# Designing an antibody Fv against a DUF4440 domain-containing protein

This site on a DUF4440 domain-containing protein poses a problem of mixed chemistry. Nonpolar helical side chains, acidic and basic groups, and loops with exposed backbone share one surface, so a binder must cover the greasy parts while finding partners for the polar groups it buries. Every structure and binding effect described here is computed, not measured.

Target sequence: MEPSLDTAPGLLSVLEELRRREPIFHRPEFGTRREDFERMTTEDFWETGASGQRYSRSYVLGVLDARHGHIGEDFWQTRDFRCQEIAPDNYLLTYTLVQSNRTTRRATLWRRTPDGWKIVYHQGTIVAEGR

Starting Fv: VH: QVQLVQSGAEVKKPGSSVKVSCKASGYTFTKYTISWVRQAPGQGLEYLGIINPKYGVANYNEKFKGRVTITADKSTSTAYMELSSLRSEDTAVYYCARDRLNYVDNDDDFIVWGQGTMVTVSS VL: DVVMTQSPLSLPVTLGQPASISCRSSQSLVLYDDGRSLYWFQQRPGQSPRRLIYKVSNRASGVPDRFSGSGSGTDFTLKISRVEAEDVGVYYCMQSSPDISTFGQGTKLEIK

Predicted structure:
């Protein structure tokens, strides 16, 4: 039993802005350096990885910094986007991320701020298909 | 039972292309990935690339970028690896292997291998 | 691409003695949940590769408990507590990645 994943017409422009920023941290046009990732996240940002492991902002920033700007490009597809406004200037974006070795469902809580879009929370979930 | 059956041995001239097939049976083809690995005579294992056959998303070893293409045909449950601009150094046994698409509790990645396809490049 | 470096490349061992094979990656493998994992494979003479270890330390079904894997970050180790004659072959580490998987050079284990 599958959900209906419609985005309200009034949110289509927000959806387009946010879709271009996903997958998070993998879009070099929005920056590849530590200071860029700091600007993209709120001070209390954290995430749950697809395995269920939890990562603090400082841990994520450290990992991204250690990559020295290397981003895996053109190795994924995104689909099934839906955008909801959950509070003024706060949006829940959900989608499917397809990689060469796994398929995951993603949820990102985005906040529009005077300094640009910031990630508040991100969660991945591996699609466990029936075998 | 789960099987990967590859196409037969090939002898090719330098500069030509080869396309090796890997037909899957005994499982749902789109629920696993297929990886390609080669081994030149007396040499180590070398990873070529991988494909997610549900969506056709492939990824390649940078060493072979521009020369290797990996595809999948869902209707025949068959993956393909094509290597172009062949050189004598490409002489090797080419393997496909089933790799898991999702990690959660699946421990059967790289258990199932094709039998290997010998590709010989000689003038 | 992540480079995997094995040491030693040749490993003569006396029957019944322990063996240890090192594998180092050029980038950390298990820092962040991006699908990276580390495998060990065994290839006996004349045979296709066999998976021994997945996810750094998990033995594959049917692999004797004398084999163990360990490590984190960039440094990983395969140990054989007591080498048997059937353990002769070449051992490979491999990292898997959404970007690309890569093998180490292999370590040839021989009985001296």
């Amino acid at each position: 039993m599958e959900p209906s994943l419609d985005t309200a017409p009034g949110l289509l422009s927000v959806l387009e802005e946010l879709r271009r920023r996903e997958p998070i941290f993998h879009r070099p046009e929005f920056g590849t350096r530590r200071e860029d990732f700091e600007r993209m996240t709120t001070e209390d940002f954290w995430e749950t990885g697809a395995s269920g492991q939890r990562y603090s902002r400082s841990y994520v920033l450290g990992v991204l910094d250690a990559r020295h700007g290397h981003i895996g490009e053109d190795f994924w597809q995104t689909r099934d986007f839906r955008c909801q406004e959950i509070a003024p200037d706060n949006y829940l974006l959900t989608y499917t991320l397809v990689q060469s070795n796994r398929t995951t469902r993603r949820a990102t809580l985005w906040r529009r701020t005077p300094d640009g879009w910031k990630i508040v929370y991100h969660q991945g979930t591996i699609v466990a298909e029936g075998r | 039972q789960v099987q990967l059956v590859q196409s037969g041995a090939e002898v090719k001239k330098p500069g030509s292309s080869v396309k090796v097939s890997c037909k899957a049976s005994g499982y749902t083809f789109t629920k696993y990935t297929i990886s390609w690995v080669r081994q030149a005579p007396g040499q180590g294992l070398e990873y070529l690339g991988i494909i997610n056959p549900k969506y056709g998303v492939a990824n390649y070893n940078e060493k072979f970028k521009g020369r290797v293409t990996i595809t999948a045909d869902k209707s025949t449950s068959t993956a393909y690896m094509e290597l172009s601009s062949l050189r004598s150094e490409d002489t090797a046994v080419y393997y496909c292997a089933r790799d898991r698409l999702n990690y959660v509790d699946n421990d059967d990645d790289f258990i199932v291998w094709g039998q290997g396809t010998m590709v010989t490049v000689s003038s | 691409d992540v480079v995997m470096t094995q040491s030693p490349l040749s490993l003569p061992v006396t029957l019944g003695q322990p063996a240890s094979i090192s594998c180092r990656s050029s980038q950390s493998l298990v820092l962040y949940d991006d699908g990276r994992s580390l495998y060990w494979f065994q290839q006996r003479p004349g045979q296709s590769p066999r998976r021994l270890i997945y996810k750094v330390s998990n033995r594959a079904s049917g692999v004797p408990d004398r084999f163990s894997g360990s490590g984190s970050g960039t440094d990983f180790t395969l140990k054989i507590s007591r080498v048997e004659a059937e353990d002769v072959g070449v051992y490979y580490c491999m990292q898997s990645s959404p970007d690309i998987s890569t093998f180490g050079q292999g370590t040839k284990l021989e009985i001296k």

The prefixes H: and L: mark the binder's heavy and light chains, and unprefixed residues belong to the target. Numbering runs sequentially along each chain. Each variant is built on the running best, initially the starting Fv, and compared with it.

## H:asparagine 102 to arginine and L:leucine 31 to aspartate

H:Asn102, in CDR-H3, hydrogen-bonds to the backbone of Thr103 and Val127 and rests against Ile126. L:Leu31, in CDR-L1, touches Val63 and bonds through its backbone to Tyr59.

The model suggests that these swaps leave affinity far higher than before, and both are carried forward. L:Asp31 keeps the Tyr59 bond and gains a salt bridge to Arg67, while H:Arg102 lies against Asn101, pairing backbone to backbone. H:Asn52 also gains a hydrogen bond to Thr103. The new charge pair plausibly helps, though neither swap is tested alone.

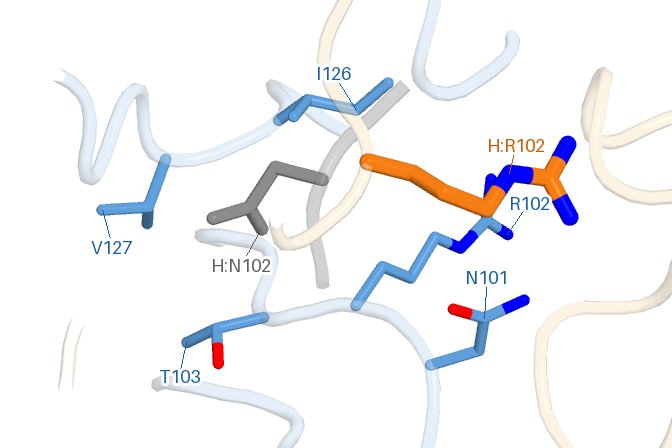
H:asparagine 102 to arginine near Asn101, Thr103 and Ile126, with the old side chain gray, the new one orange and target residues blue. Here and below, any dashes link polar atoms that lie close in one sampled model; the text follows the consensus of the predictions, so the two can differ.

## H:valine 57 to serine and L:aspartate 99 to asparagine

H:Val57, in CDR-H2, nestles among Gln77, Val98, Gln99 and Ser100. L:Asp99, in CDR-L3, sits against the like-charged Asp74 and bonds through its backbone to Ser100.

The predicted binding call is a loss. L:Asn99 keeps those contacts without the repulsion, but H:Ser57 only grazes Val98, and H:Asn52 loses its bonds to Gln99 and Ser100. Lost packing may outweigh any electrostatic relief.

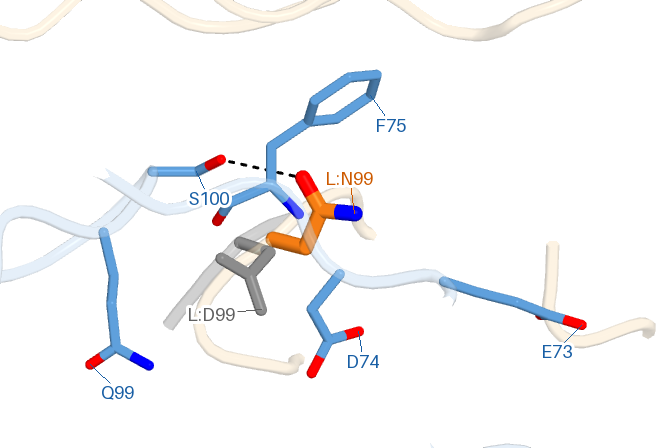
L:aspartate 99 to asparagine, with Glu73, Asp74 and Ser100.

## H:arginine 100 to aspartate and L:aspartate 33 to leucine

H:Arg100, in CDR-H3, brushes Gly130 and Arg131. L:Asp33, although close to Glu47, forms salt bridges with the target's Arg102 and Arg106 and bonds to the Ala50 backbone.

Scoring suggests much poorer binding, and the variant cannot be placed reliably on the target. Leucine cannot pair with arginines, which is a likely cause, though the heavy-chain charge reversal may contribute.

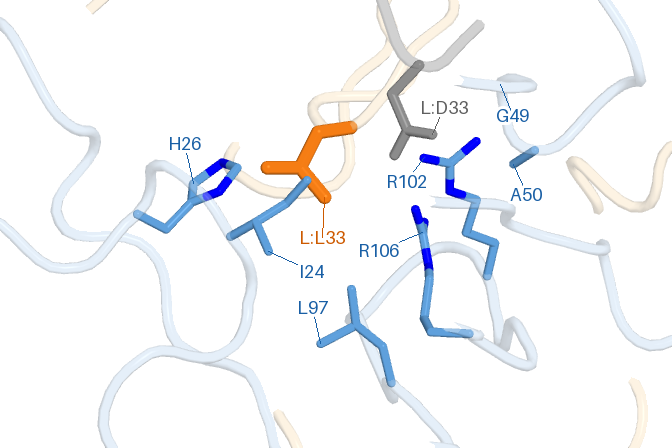
L:aspartate 33 to leucine, overlaid on the earlier pose near Ala50, Arg102 and Arg106.

## H:leucine 101 to asparagine and L:aspartate 34 to tryptophan

H:Leu101 touches Asn101 and Glu129. L:Asp34 tucks against Gly49, Ser51, Gln53 and Tyr55, hydrogen-bonding to Tyr55 and the backbone of Ala50 and Ser51.

As far as predicted binding goes, the pair is detrimental. The pose shifts, L:Trp34 lies against Arg102 and Ile126 instead, and H:Asn101 finds no lasting partner. An indole probably cannot replace a small carboxylate along that stretch of backbone.

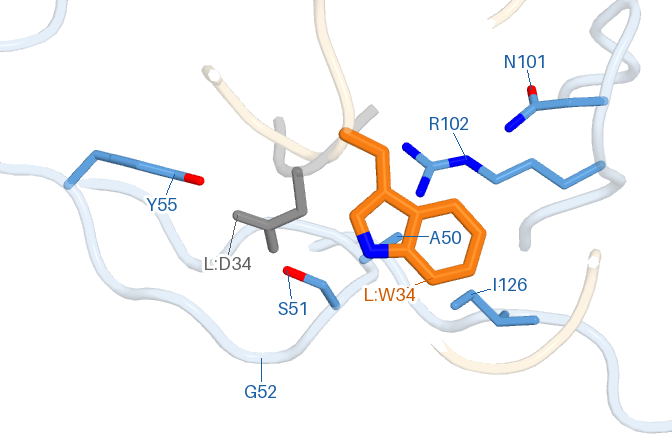
L:aspartate 34 to tryptophan, with Ser51, Tyr55, Arg102 and Ile126.

## H:threonine 33 to valine and L:valine 30 to leucine

H:Thr33, in CDR-H1, rests on Asn101, while L:Val30 skims Tyr59, Val63 and Arg67.

Benchmarked against the running best, this variant ranks higher for predicted binding, and both swaps are kept. The new residues touch the same partners as the old. Elsewhere, H:Ile50 reaches Ser100 and L:Asp33 adds a backbone-to-backbone bond with Ala50. The loops may settle better, but the swapped residues' own contacts do not explain the gain.

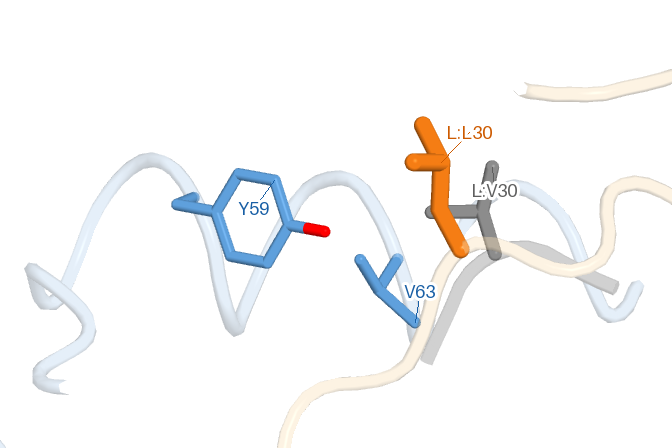
L:valine 30 to leucine, with Tyr59 and Val63.

## H:tyrosine 55 to histidine and H:valine 57 to serine

Both positions lie in CDR-H2. H:Tyr55 covers Arg79 and Val98, and H:Val57 meets Gln77 and the stretch from Val98 to Ser100.

The model suggests that affinity ends up far lower than before. Neither new residue holds a stable contact, and H:Asn52 loses its bonds to Gln99 and Ser100. Smaller, more polar side chains probably leave too little surface to hold this loop against Val98.

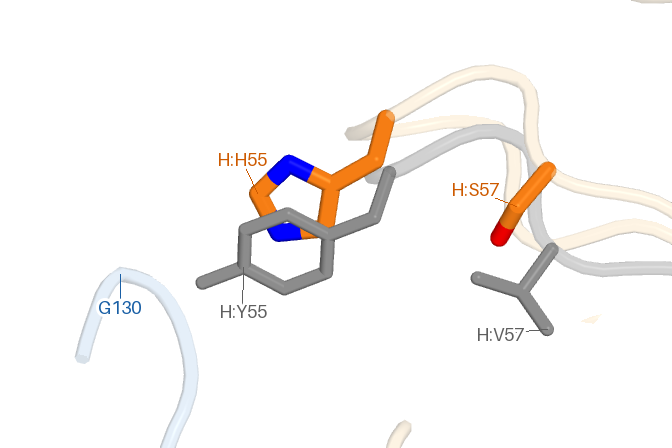
H:tyrosine 55 to histidine and H:valine 57 to serine, with Gly130 and the old binder overlaid on the new pose.

## H:glycine 26 to aspartate and H:valine 57 to tyrosine

H:Gly26, in CDR-H1, has no consistent contact with the target, whereas H:Val57 sits against Gln77, Val98, Gln99 and Ser100.

The computed binding call is a large loss. H:Asp26 remains unengaged. H:Tyr57 keeps Gln77 and Val98 but trades Gln99 and Ser100 for Phe75, and H:Asn52 lets go of Ser100. The ring may be too bulky here, although replacing glycine could also strain CDR-H1.

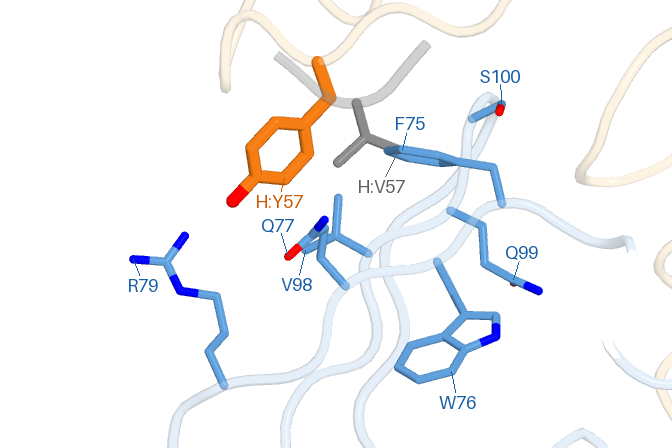
H:valine 57 to tyrosine, with Phe75, Gln77, Val98 and Ser100.

## H:lysine 31 to leucine and L:arginine 36 to asparagine

H:Lys31, in CDR-H1, leans on Glu129. L:Arg36, in CDR-L1, sits near the similarly charged Arg67.

Scoring these swaps suggests poorer binding. H:Leu31 touches Glu129 and Gly130, and L:Asn36 has no regular partner. L:Pro98 gains Trp76, but H:Val57 slips off Gln99 and Ser100, and H:Asn59 loses its bond to the Phe75 backbone. That rearrangement may cost more than removing the repulsion saves.

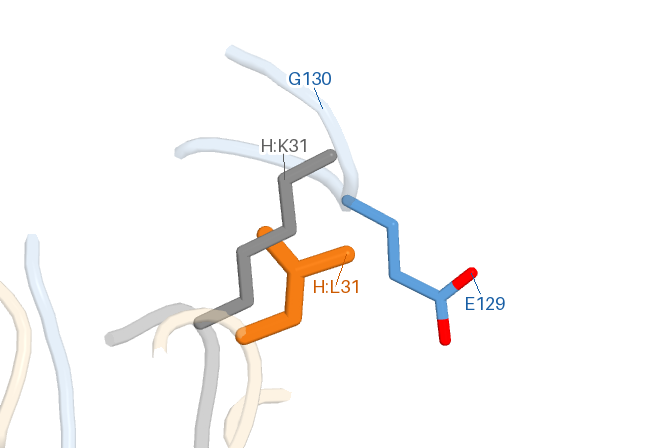
H:lysine 31 to leucine, with Glu129 and Gly130.

## H:lysine 31 to serine and L:aspartate 34 to serine

H:Lys31 contacts Glu129. In the running best, L:Asp34 hydrogen-bonds to Tyr55 and to the backbone from Ala50 through Gln53.

For modelled binding, the pair is strongly detrimental, and no dependable pose emerges. Serine is shorter than aspartate and uncharged, so it probably cannot sustain that network. The lysine's share of the loss is unknown.

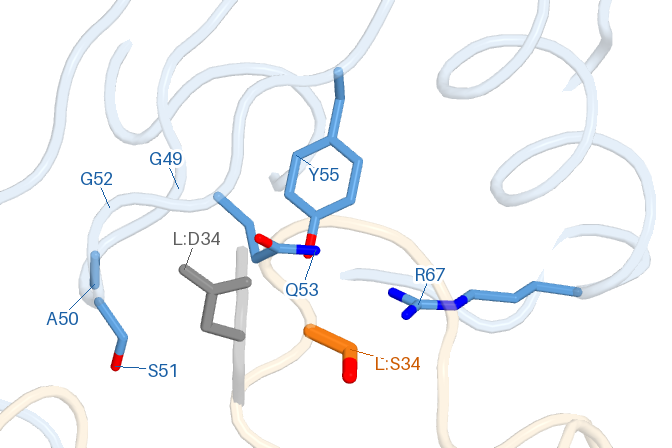
L:aspartate 34 to serine, overlaid on the earlier pose beside Gly49 through Gln53 and Tyr55.

## L:tyrosine 32 to asparagine and L:proline 98 to leucine

L:Tyr32 lies among Phe25, Glu47 and the helical residues Val60, Val63, Leu64 and Arg67. L:Pro98, in CDR-L3, touches Gln99 and bonds through its backbone to Ser100.

Against the running best, this variant ranks far lower for predicted binding. L:Asn32 hydrogen-bonds to Glu47 and keeps the valines, but loses Phe25, Leu64 and Arg67. L:Leu98 retains Gln99 without the Ser100 bond. A new hydrogen bond seems poor compensation for the ring's packing, and losing proline may also loosen CDR-L3.

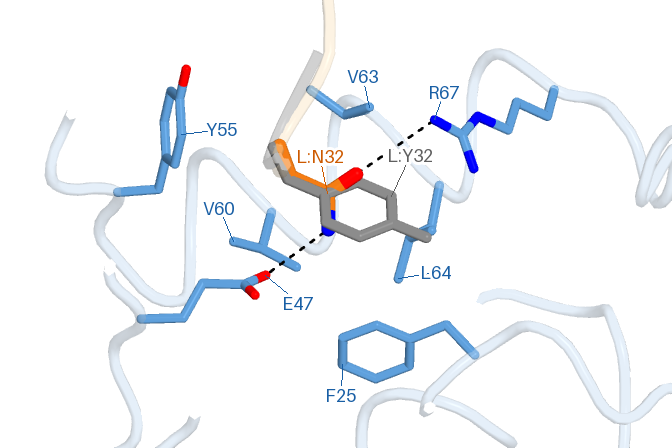
L:tyrosine 32 to asparagine, with Phe25, Glu47, Val60, Val63 and Leu64.

## H:tyrosine 55 to alanine and L:aspartate 31 to asparagine

H:Tyr55 lies over Arg79 and Val98, and L:Asp31 forms the salt bridge to Arg67.

The model suggests that these swaps leave affinity much lower, and it finds no convincing placement. Alanine removes the ring and asparagine removes the charge, so both chains may lose their grip at once.

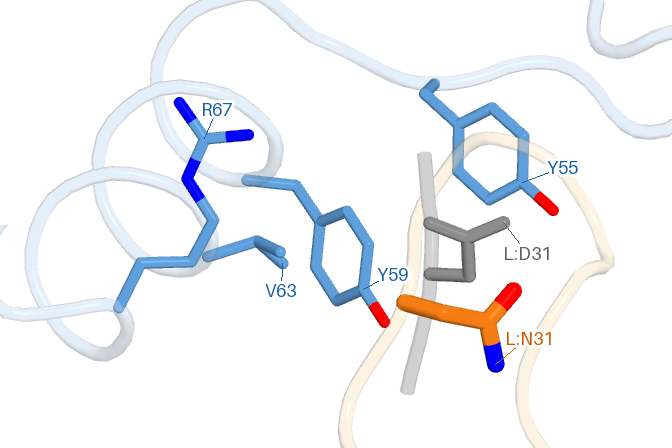
L:aspartate 31 to asparagine, with Tyr59, Val63 and Arg67.

## H:lysine 31 to tyrosine and L:aspartate 34 to threonine

H:Lys31 rests against Glu129, while L:Asp34 engages Tyr55 and the backbone around Ser51.

The predicted call is a large loss of binding, with the pose left uncertain. Threonine's branched, neutral side chain is probably a poor substitute for the carboxylate, though the added tyrosine could also interfere.

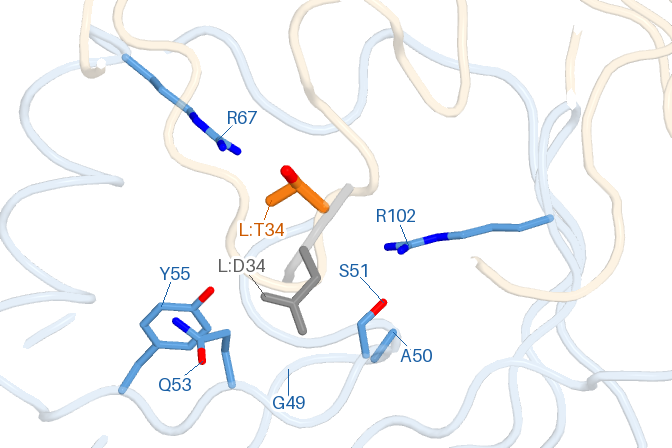
L:aspartate 34 to threonine, overlaid on the earlier pose near Ala50, Ser51 and Tyr55.

## H:asparagine 52 to threonine and H:tyrosine 103 to tryptophan

H:Asn52, in CDR-H2, hydrogen-bonds to Thr103 and the backbone of Gln99 and Ser100. H:Tyr103, in CDR-H3, only just reaches Ala128.

Scoring suggests far poorer binding, and the complex is too uncertain for contacts to be read. Threonine may lack the reach and geometry of asparagine's amide, but the tryptophan's bulk cannot be ruled out.

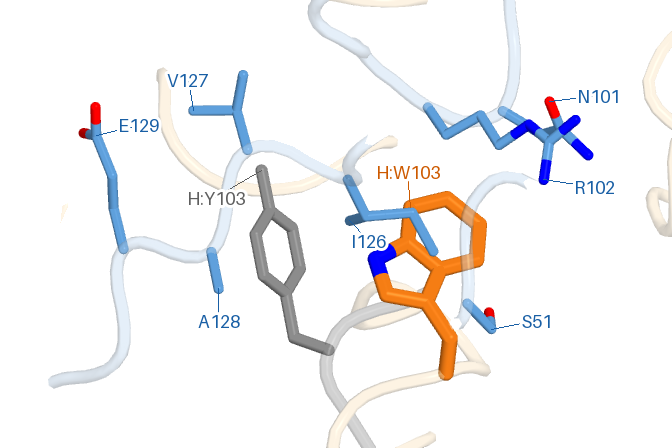
H:tyrosine 103 to tryptophan, overlaid on the earlier pose near Ile126, Ala128 and Glu129.

## H:valine 57 to histidine and H:arginine 102 to phenylalanine

H:Val57 fits against Gln77 and Val98 through Ser100. H:Arg102 now makes only glancing contact with Asn101 and Ile126.

As far as binding goes, the pair is expected to be detrimental. H:Phe102 rests on Asn101. H:His57 bonds to the Phe75 backbone and gains Trp76 but leaves Gln77 and Ser100, while H:Asn52 loses its bonds to Gln99 and Ser100. Replacing the valine again appears to unsettle that asparagine.

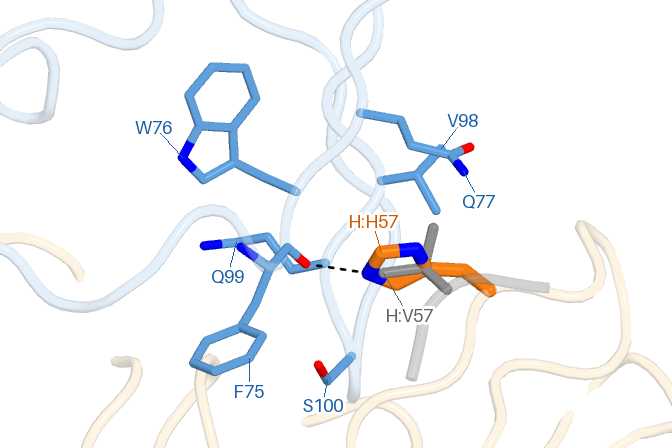
H:valine 57 to histidine, with Phe75, Trp76, Val98 and Gln99.

## H:arginine 102 to leucine and L:tyrosine 32 to lysine

H:Arg102 grazes Asn101 and Ile126, and L:Tyr32 covers the largely nonpolar patch around Phe25, Val60 and Leu64.

Compared with the running best, this variant ranks far lower for computed binding and has no trustworthy pose. Lysine could in principle pair with Glu47, but placing a charge on this patch while removing the ring is probably costly. The leucine's effect cannot be separated out.

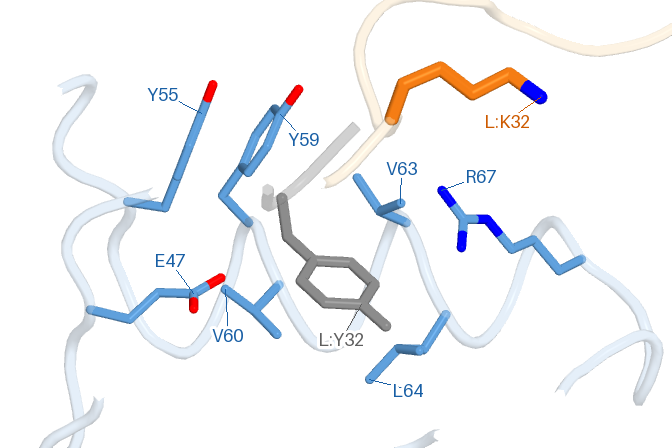
L:tyrosine 32 to lysine, overlaid on the earlier pose near Glu47, Val60 and Leu64.

## L:leucine 30 to aspartate and L:aspartate 34 to glutamine

L:Leu30 lightly touches Tyr59, Val63 and Arg67. L:Asp34 holds Tyr55 and the backbone from Ala50 through Gln53.

The model suggests that affinity falls sharply, and it settles on no clear pose. Glutamine, longer and neutral, may fit that backbone poorly, while L:Asp30 adds charge to an already acidic loop.

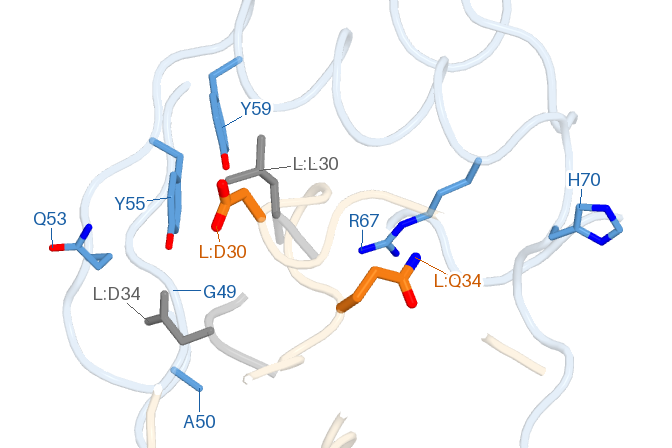
L:leucine 30 to aspartate and L:aspartate 34 to glutamine, overlaid on the earlier pose near Ala50, Tyr55, Tyr59 and Arg67.

## The resulting design

The overall best carries H:threonine 33 to valine, H:asparagine 102 to arginine, L:valine 30 to leucine and L:leucine 31 to aspartate. It is predicted to bind far better than the starting Fv, with moderate confidence in the modelled interface.

Final Fv: VH: QVQLVQSGAEVKKPGSSVKVSCKASGYTFTKYVISWVRQAPGQGLEYLGIINPKYGVANYNEKFKGRVTITADKSTSTAYMELSSLRSEDTAVYYCARDRLRYVDNDDDFIVWGQGTMVTVSS VL: DVVMTQSPLSLPVTLGQPASISCRSSQSLLDYDDGRSLYWFQQRPGQSPRRLIYKVSNRASGVPDRFSGSGSGTDFTLKISRVEAEDVGVYYCMQSSPDISTFGQGTKLEIK

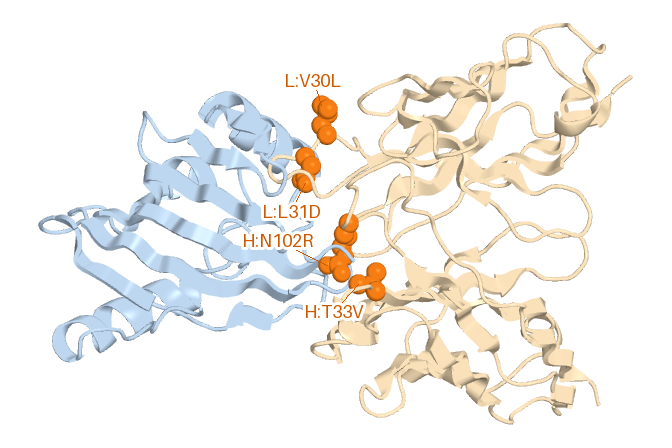
The whole final complex, with the target pale blue, the binder pale orange and side chains that differ from the start as orange spheres.

## What this target wants from a binder

Every variant changes two positions, so preferences at single positions are inferences.

On the light chain, the predictions favor an acidic CDR-L1 built around an aromatic ring. L:Asp31 pairs with Arg67, L:Tyr32 covers the nonpolar helical patch, and L:Asp33 pairs with Arg102 and Arg106. L:Asp34 offers a short carboxylate to Tyr55 and the backbone from Ala50 through Gln53. In CDR-L3, L:Pro98 presents its backbone to Ser100.

On the heavy chain, they favor a close fit around Val98 through Asn101, with an amide at H:52, an aromatic ring the size of tyrosine at H:55, and compact nonpolar side chains at H:57 and perhaps H:33. H:Ile50 adds packing, and H:Asn59 bonds to Phe75 and Ser100.

The predictions argue against neutralizing the CDR-L1 aspartates, replacing either interface tyrosine with a smaller or charged residue, and putting serine or a ring at H:57. Variants that relieve a like-charge pairing or add a contact still fare worse when the hold of CDR-H2 on Gln99 and Ser100 weakens.